Editing an antibody Fv against a bacterial superoxide dismutase

The target is a superoxide dismutase from a Bryobacteraceae bacterium, possibly just one domain of it.

Target sequence: MRILSVLTPKSTANRSDFERLSLSEEKTLWQLYAGHKVREMYFQPEPIKVVLVWEEENISKVSELLATLPMVQEDLFSIELIHLGPWMPLQALFREEALQ

Starting design: VH: QVQLQQSDAELVKPGASVKISCKASGYTSTNPGLHWVKQKPEQGLEWIGYINMRYGRTKYNEKFKGKATLTADKSSSTAYMQLNSLTSEDSAVYFCKMILNAYWGQGTTLTVSS VL: DIVMTQSQKFMSTSLGNRVSVTCKASQNINVYVAWFQQKPGQSPKTLIYSASNRYSGVPDRFTGSGSGTDFTLTINNVQSEDLAEYFCQQYKDSLETFGGGTKLEIK

Predicted complex (target, then binder):
């Protein structure tokens, strides 16, 4: 199952906190990526956001894994979680008129 | 399955201190960050603070600075909240929960009675 | 501080009906709202995260909606086990705050 997380820096977060935690954050993210839990990682440059695409059973499990990230543990991000389903409009390709 | 198991209910005298525990289990080897919440029947839910279990770093609601002290033992995956100088206003149910609200502990009832 | 207001403290309904629990934030909090169910004598259970995303094991008759300042938890086809108190909570900033709660009664 695919789940999208969008991490937006909180207004109360300091740049120095991100700098201090950056190495441990990257080590944790690498482990999640190498373990096939995080499938894609993107950085939105303006406004700054971190976008992670997860391969997991459900949002609750993604929340558990997010909670292991040092910057998440320091409460530096506002986090949006979005369950992604299949591209439903593709069903149009299997209607009888499309197969003719 | 992730579980947060809290210590048993406490009955204590005014002026004393108490230490409530929250043990996390059933997840990967990495210790999660934990939040603490106070619930009184007529006053609802209040966020106390959180602790980074990995490094022991904390943030507190300003209202609870000096009242609550959060610590952690990452080797046992256990977080602790100490409440000092107890008064009847501290009588409540205290919960631990994971960051992102995924899992809640069962609650620890604290009764401060003379 | 971001104040979360649940204007109705009590709501009554009948089995099978639809009810909507509302929550208003004192400032724009985007979609950074969670909804909890708490049954008497029990710990809270998370229903909804990010305003509209159901957690695992939550029946699909629970739906969340809204963004900005106005949020709604809708319970379709109310069941007897839905007798509980419902709280909204914001997590946009470091200081998390909760709504005062809405108790759902079934007549």
């Amino acid at each position: 199952m695919r789940i999208l997380s969008v991490l937006t820096p909180k207004s109360t977060a300091n740049r120095s906190d991100f700098e201090r935690l950056s190495l441990s954050e990257e080590k944790t993210l690498w482990q999640l990526y190498a373990g096939h839990k995080v499938r894609e990682m993107y950085f939105q440059p303006e406004p700054i956001k971190v976008v992670l695409v997860w391969e997991e059973e459900n949002i609750s499990k993604v929340s558990e894994l997010l909670a292991t990230l040092p910057m998440v543990q320091e409460d530096l991000f506002s986090i949006e979680l979005i369950h992604l389903g299949p591209w439903m409009p593709l069903q149009a390709l299997f209607r009888e008129e499309a197969l003719q | 399955q992730v579980q947060l198991q809290q210590s048993d209910a406490e009955l204590v005298k005014p002026g004393a201190s108490v230490k409530i525990s929250c043990k996390a289990s059933g997840y990967t080897s990495t210790n999660p960050g934990l939040h603490w919440v106070k619930q009184k029947p007529e006053q609802g839910l209040e966020w106390i603070g959180y602790i980074n279990m990995r490094y022991g770093r904390t943030k507190y609601n300003e209202k609870f600075k000096g009242k609550a002290t959060l610590t952690a033992d990452k080797s046992s995956s256990t977080a602790y909240m100490q409440l000092n100088s107890l008064t009847s206003e501290d009588s409540a149910v205290y919960f631990c929960k994971m960051i992102l609200n995924a899992y809640w502990g069962q609650g620890t009832t604290l009764t401060v009675s003379s | 501080d971001i104040v979360m207001t649940q204007s109705q403290k009590f709501m009554s309904t009948s089995l099978g009906n639809r009810v909507s629990v509302t929550c208003k934030a004192s400032q724009n909090i985007n979609v950074y709202v969670a909804w909890f169910q708490q049954k008497p004598g029990q710990s809270p259970k998370t229903l909804i995260y990010s305003a509209s995303n159901r957690y695992s094991g939550v029946p699909d008759r629970f739906t969340g909606s809204g963004s900005g300042t106005d949020f709604t938890l809708t319970i379709n086809n109310v069941q007897s086990e839905d007798l509980a108190e419902y709280f909204c909570q914001q997590y946009k900033d470091s200081l998390e705050t909760f709504g005062g709660g809405t108790k759902l009664e079934i007549k």

All structures and effects here come from a predictive model, not from measurement, and real binding may differ. Residues are numbered sequentially along each chain rather than by an antibody scheme.

The starting Fv spans a helix and a strand of the target. Heavy-chain CDR-H3 lies against the helix around target S63 to L66, while CDR-H2 meets target Q73 to D75. The light chain follows the strand from target S78 to L81, and its CDR-L3 reaches the loop at target K10 to T12. Each candidate is compared with the parent sequence, the best design so far.

Candidate 1. Problem: What does light-chain Y32L do in CDR-L1? Solution: Computed binding goes down. Y32 hydrogen-bonds to target T8 and rests against target S78, I79 and E80. Leucine has neither the hydroxyl nor the broad ring, which may be why the model cannot place this candidate reliably.

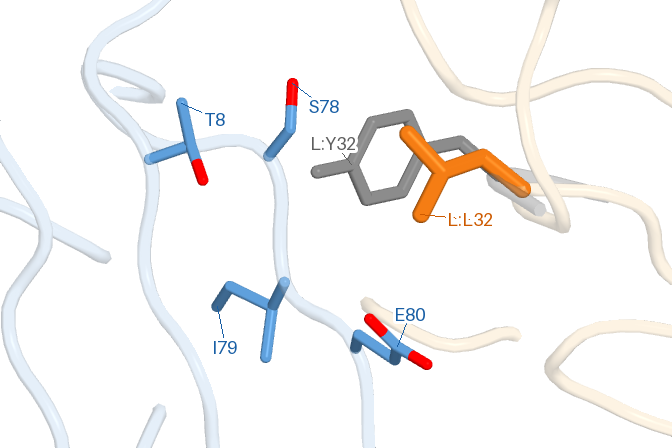
Light-chain Y32L beside target T8 and S78 to E80, with the old side chain gray, the new one orange and target residues blue. These views use one predicted model apiece and draw its polar contacts as dashes; a bond that most other predictions lack is treated as absent in the text.

Candidate 2. Problem: How do heavy-chain Y50H (CDR-H2) and light-chain S50D (CDR-L2) fare together? Solution: Predicted affinity is far lower, and the pose is uncertain. Y50 hydrogen-bonds to the backbone of target E74, a reach histidine may lack. S50 bonds to the backbone of target L81 and touches target E80, which could repel aspartate. Either edit could be responsible.

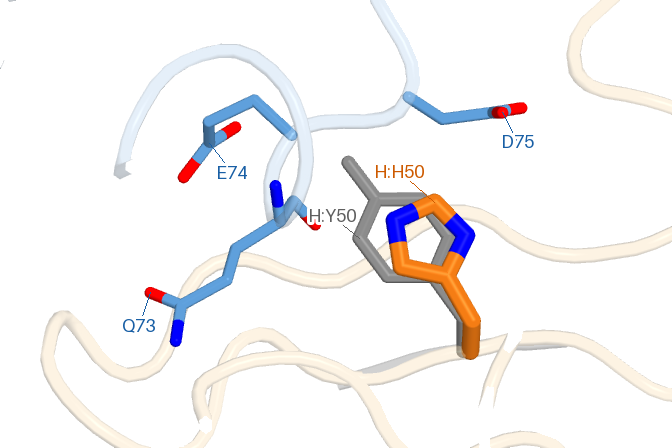
Heavy-chain Y50H, overlaid on the parent's pose, with target Q73, E74 and D75.

Candidate 3. Problem: What follows from heavy-chain Y55G (CDR-H2) with light-chain S94G (CDR-L3)? Solution: The candidate ranks far worse. Y55 only grazes target S24 and P70, but S94 hydrogen-bonds to target T12 and D75. No dependable pose emerges, perhaps because glycine removes that hydroxyl and loosens both loops.

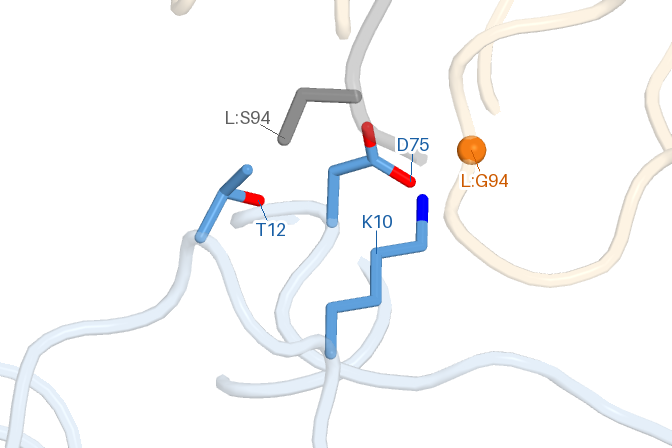
Light-chain S94G with target K10, T12 and D75.

Candidate 4. Problem: What is the effect of heavy-chain L100F (CDR-H3) plus light-chain D93Y (CDR-L3)? Solution: The Fv is predicted to bind much more weakly. L100 nestles among target S63, L66 and I79, and D93 hydrogen-bonds to target K10 and S11. Either ring might crowd its site, though the pose is too uncertain to tell.

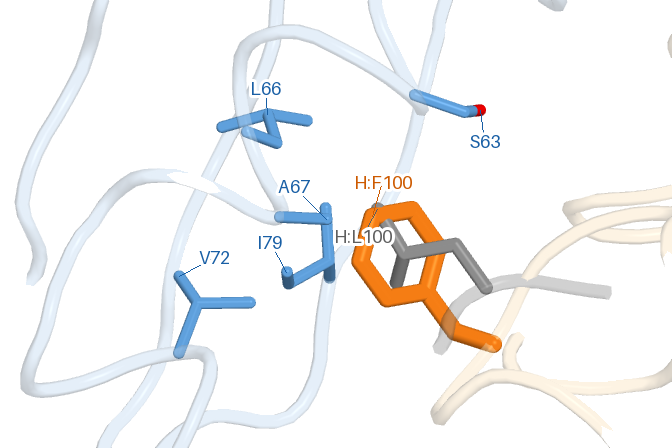
Heavy-chain L100F among target S63, L66, A67, V72 and I79.

Candidate 5. Problem: Where does light-chain Y91H, in CDR-L3, rank? Solution: It ranks better and becomes the parent sequence. Y91 hydrogen-bonds to the backbone of target I79, whereas histidine only brushes target S78 and I79. Elsewhere, light-chain N53 gains contact with target L81, and light-chain S94 loses its bond to target T12. These contacts do not explain the gain.

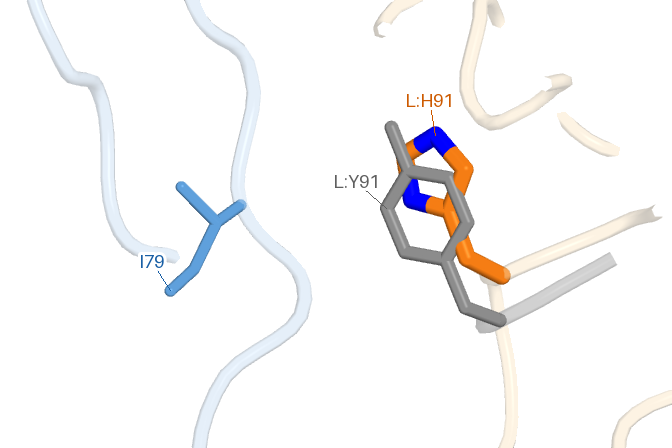
Light-chain Y91H beside target I79.

Candidate 6. Problem: What comes of heavy-chain R54P (CDR-H2) and Y103A (CDR-H3)? Solution: Computed binding is essentially unchanged, so the parent stays. Proline settles against target Q73, which arginine only skims. Alanine gives up tyrosine's hydrogen bond and packing with target E64. That contact may be dispensable, or the edits may offset each other.

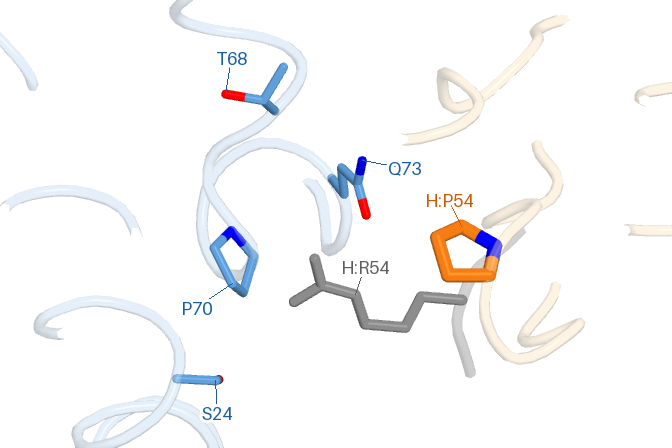
Heavy-chain R54P near target S24, T68, P70 and Q73.

Candidate 7. Problem: How does heavy-chain I99V, in CDR-H3, compare? Solution: It is level by the score and is not kept. Isoleucine touches target A67 and V72, while valine, one carbon smaller, retains only A67. The extra reach apparently matters little.

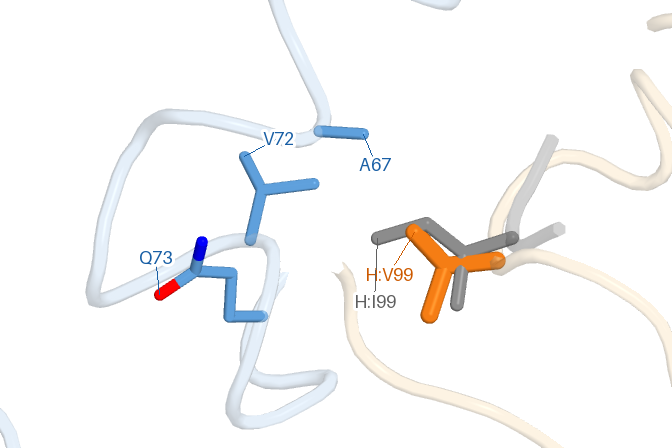
Heavy-chain I99V with target A67, V72 and Q73.

Candidate 8. Problem: What happens with heavy-chain Y50F and N52R, both in CDR-H2? Solution: Computed binding drops sharply, and the placement becomes unreliable. Y50 hydrogen-bonds to the backbone of target E74, and N52 also bonds to that residue. Phenylalanine lacks the hydroxyl, and arginine, despite its complementary charge, may be too long to replace asparagine.

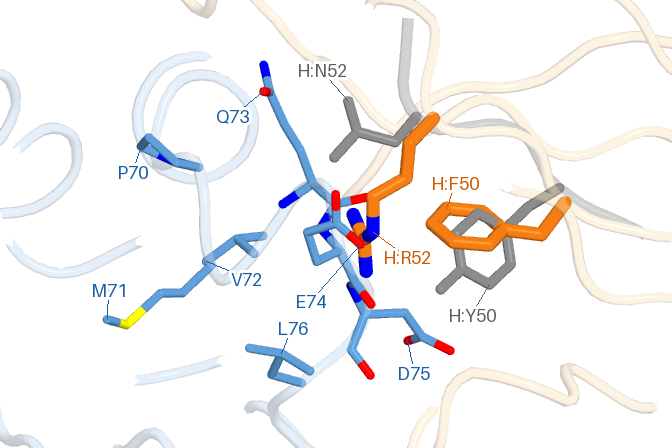
Heavy-chain Y50F and N52R, overlaid on the parent's pose, beside target P70 to L76.

Candidate 9. Problem: How does heavy-chain K59Q (CDR-H2) with light-chain S94D (CDR-L3) perform? Solution: It is far inferior by the score. S94 hydrogen-bonds to target D75, and K59 lies at the margin of target T12 and D75. Removing a positive charge and adding a negative one near that aspartate plausibly causes repulsion, though no trustworthy pose confirms this.

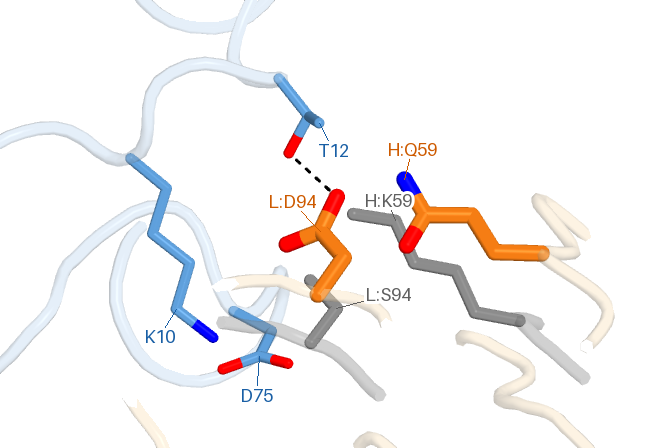
Light-chain S94D and heavy-chain K59Q near target K10, T12 and D75.

Candidate 10. Problem: What do heavy-chain R57P (CDR-H2) and L100Y (CDR-H3) produce? Solution: Predicted affinity is much lower, with no settled pose. Proline cannot keep R57's salt bridge to target E74, and tyrosine may overfill leucine's place among target S63, L66 and I79. The two effects cannot be separated.

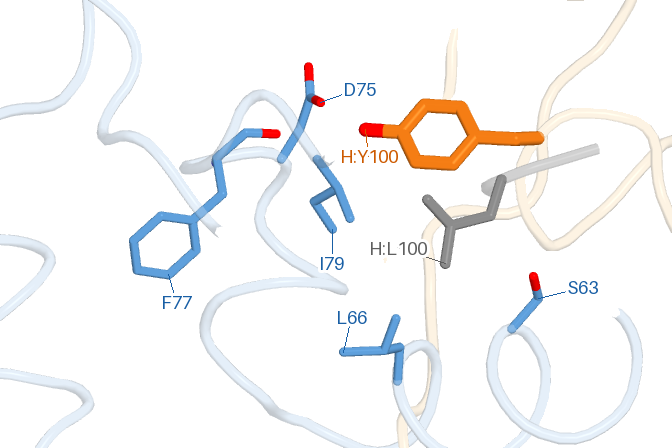
Heavy-chain L100Y, overlaid on the parent's pose, with target S63, L66, D75, F77 and I79.

Candidate 11. Problem: What results from heavy-chain A102I (CDR-H3) and light-chain D93E (CDR-L3)? Solution: The Fv is predicted to bind more tightly, and both edits carry forward. Alanine scarcely reaches the helix, but isoleucine lies against target S63 and E64. D93 only grazes target K10 in this parent, while the longer glutamate hydrogen-bonds to the side chain and backbone of target S11. Added reach may help at either site.

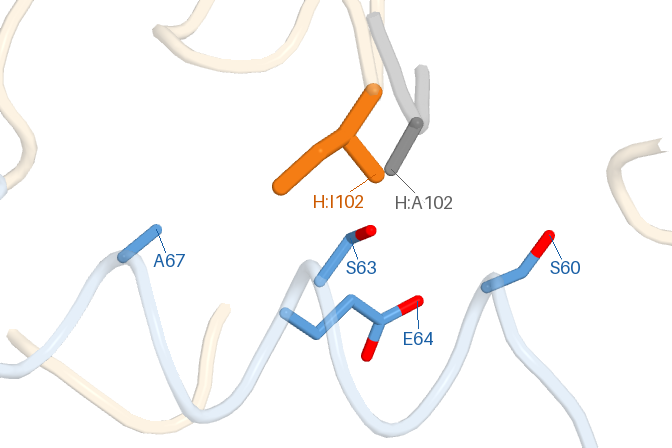
Heavy-chain A102I against target S60, S63, E64 and A67.

Candidate 12. Problem: How do light-chain S94T and L95H, neighbors in CDR-L3, turn out? Solution: Computed binding goes up, giving a new parent sequence. Serine bonds to target T12 and D75 here; threonine keeps the D75 bond and adds packing against that residue, perhaps through its methyl group. Neither residue at light-chain position 95 touches the target steadily, but an indirect contribution remains possible.

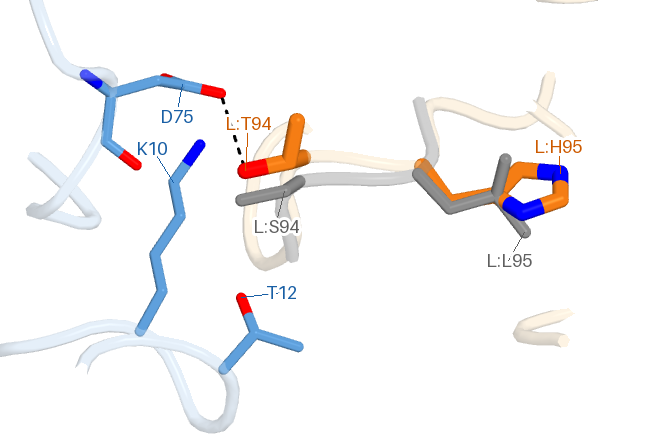
Light-chain S94T and L95H with target K10, T12 and D75.

Candidate 13. Problem: What is expected of heavy-chain Y50K (CDR-H2) plus L100I (CDR-H3)? Solution: The pair ranks far worse. Lysine trades tyrosine's bond to the backbone of target Q73 for one to that of E74, and loses the packing on E74. Leucine touches target L66, A67 and I79, whereas isoleucine meets only S63, suggesting that shape matters as well as hydrophobicity. Light-chain S56 also loses its bonds to target N58 and S60.

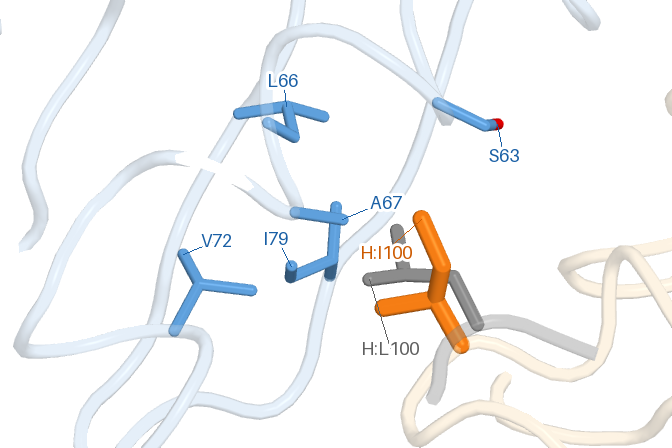
Heavy-chain L100I among target S63, L66, A67, V72 and I79.

Candidate 14. Problem: How does the combination of heavy-chain Y55A (CDR-H2) and light-chain E93R (CDR-L3) fare? Solution: Predicted affinity is lower. Alanine gives up the tyrosine's contact with target L21. Arginine loses glutamate's bond to target S11 and hovers near target K10, a like charge. Both losses may contribute.

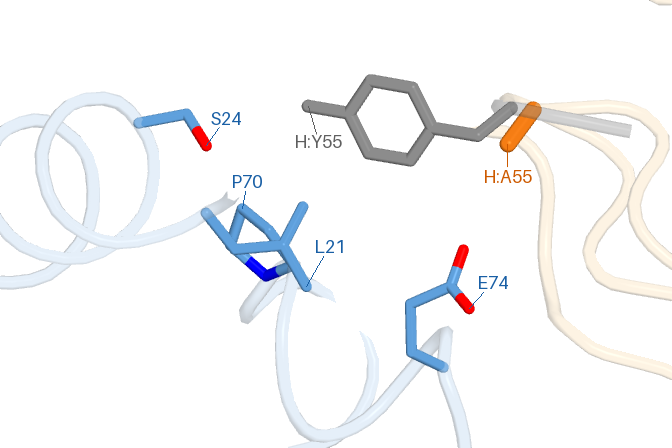
Heavy-chain Y55A near target L21, S24, P70 and E74.

Candidate 15. Problem: What changes with heavy-chain N31K (CDR-H1) and light-chain N53A (CDR-L2)? Solution: The candidate is superior by the score, and both edits are kept. K31 loses the backbone hydrogen bond that N31 makes to target Q73. A53 still touches target I59 and L81 but drops the bond to the L81 backbone. Light-chain S50 now bonds there instead of to target I79, and light-chain Y49 regains contact with L81. Alanine may suit this hydrophobic spot, but neither edit is tested alone.

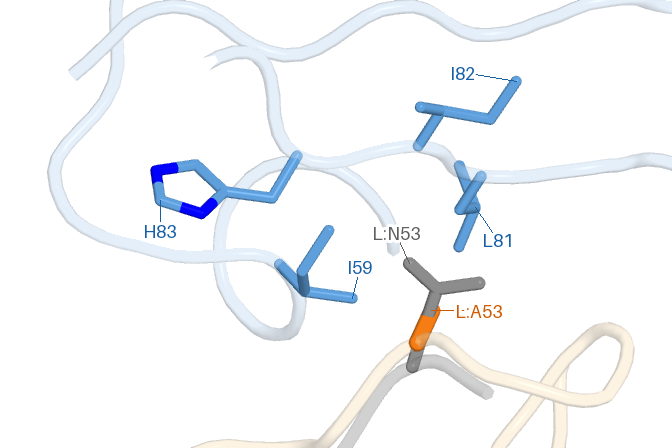
Light-chain N53A beside target I59, L81, I82 and H83.

Candidate 15 is the best design overall, ranking far better than the start, with a confidently predicted interface. It carries heavy-chain N31K and A102I, and light-chain N53A, Y91H, D93E, S94T and L95H.

Final design: VH: QVQLQQSDAELVKPGASVKISCKASGYTSTKPGLHWVKQKPEQGLEWIGYINMRYGRTKYNEKFKGKATLTADKSSSTAYMQLNSLTSEDSAVYFCKMILNIYWGQGTTLTVSS VL: DIVMTQSQKFMSTSLGNRVSVTCKASQNINVYVAWFQQKPGQSPKTLIYSASARYSGVPDRFTGSGSGTDFTLTINNVQSEDLAEYFCQQHKETHETFGGGTKLEIK

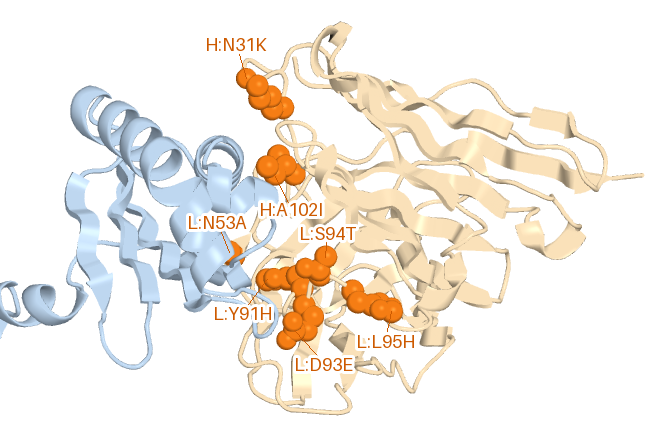
The final complex, with the target pale blue, the binder pale orange and side chains that differ from the start as orange spheres.

What does this target want? Since most edits come in pairs, many preferences are inferred. At the helix from target S63 to A67, the predictions favor aliphatic side chains: leucine at heavy-chain 100, isoleucine at heavy-chain 102, and isoleucine or valine at heavy-chain 99. Around target Q73 to D75, they favor heavy-chain Y50 and N52 for hydrogen bonds, heavy-chain R57 for a salt bridge and a small hydroxyl residue, such as threonine, at light-chain 94. Along the strand, they favor light-chain Y32, histidine over tyrosine at light-chain 91, and small residues at light-chain 50 and 53. At the edges, light-chain E93 reaches target S11 and heavy-chain Y55 covers target L21.

The predictions argue against acidic residues facing target D75 or E80, rings or isoleucine at heavy-chain 100, tyrosine or arginine at light-chain 93, and replacing the tyrosines at light-chain 32 or heavy-chain 50 and 55.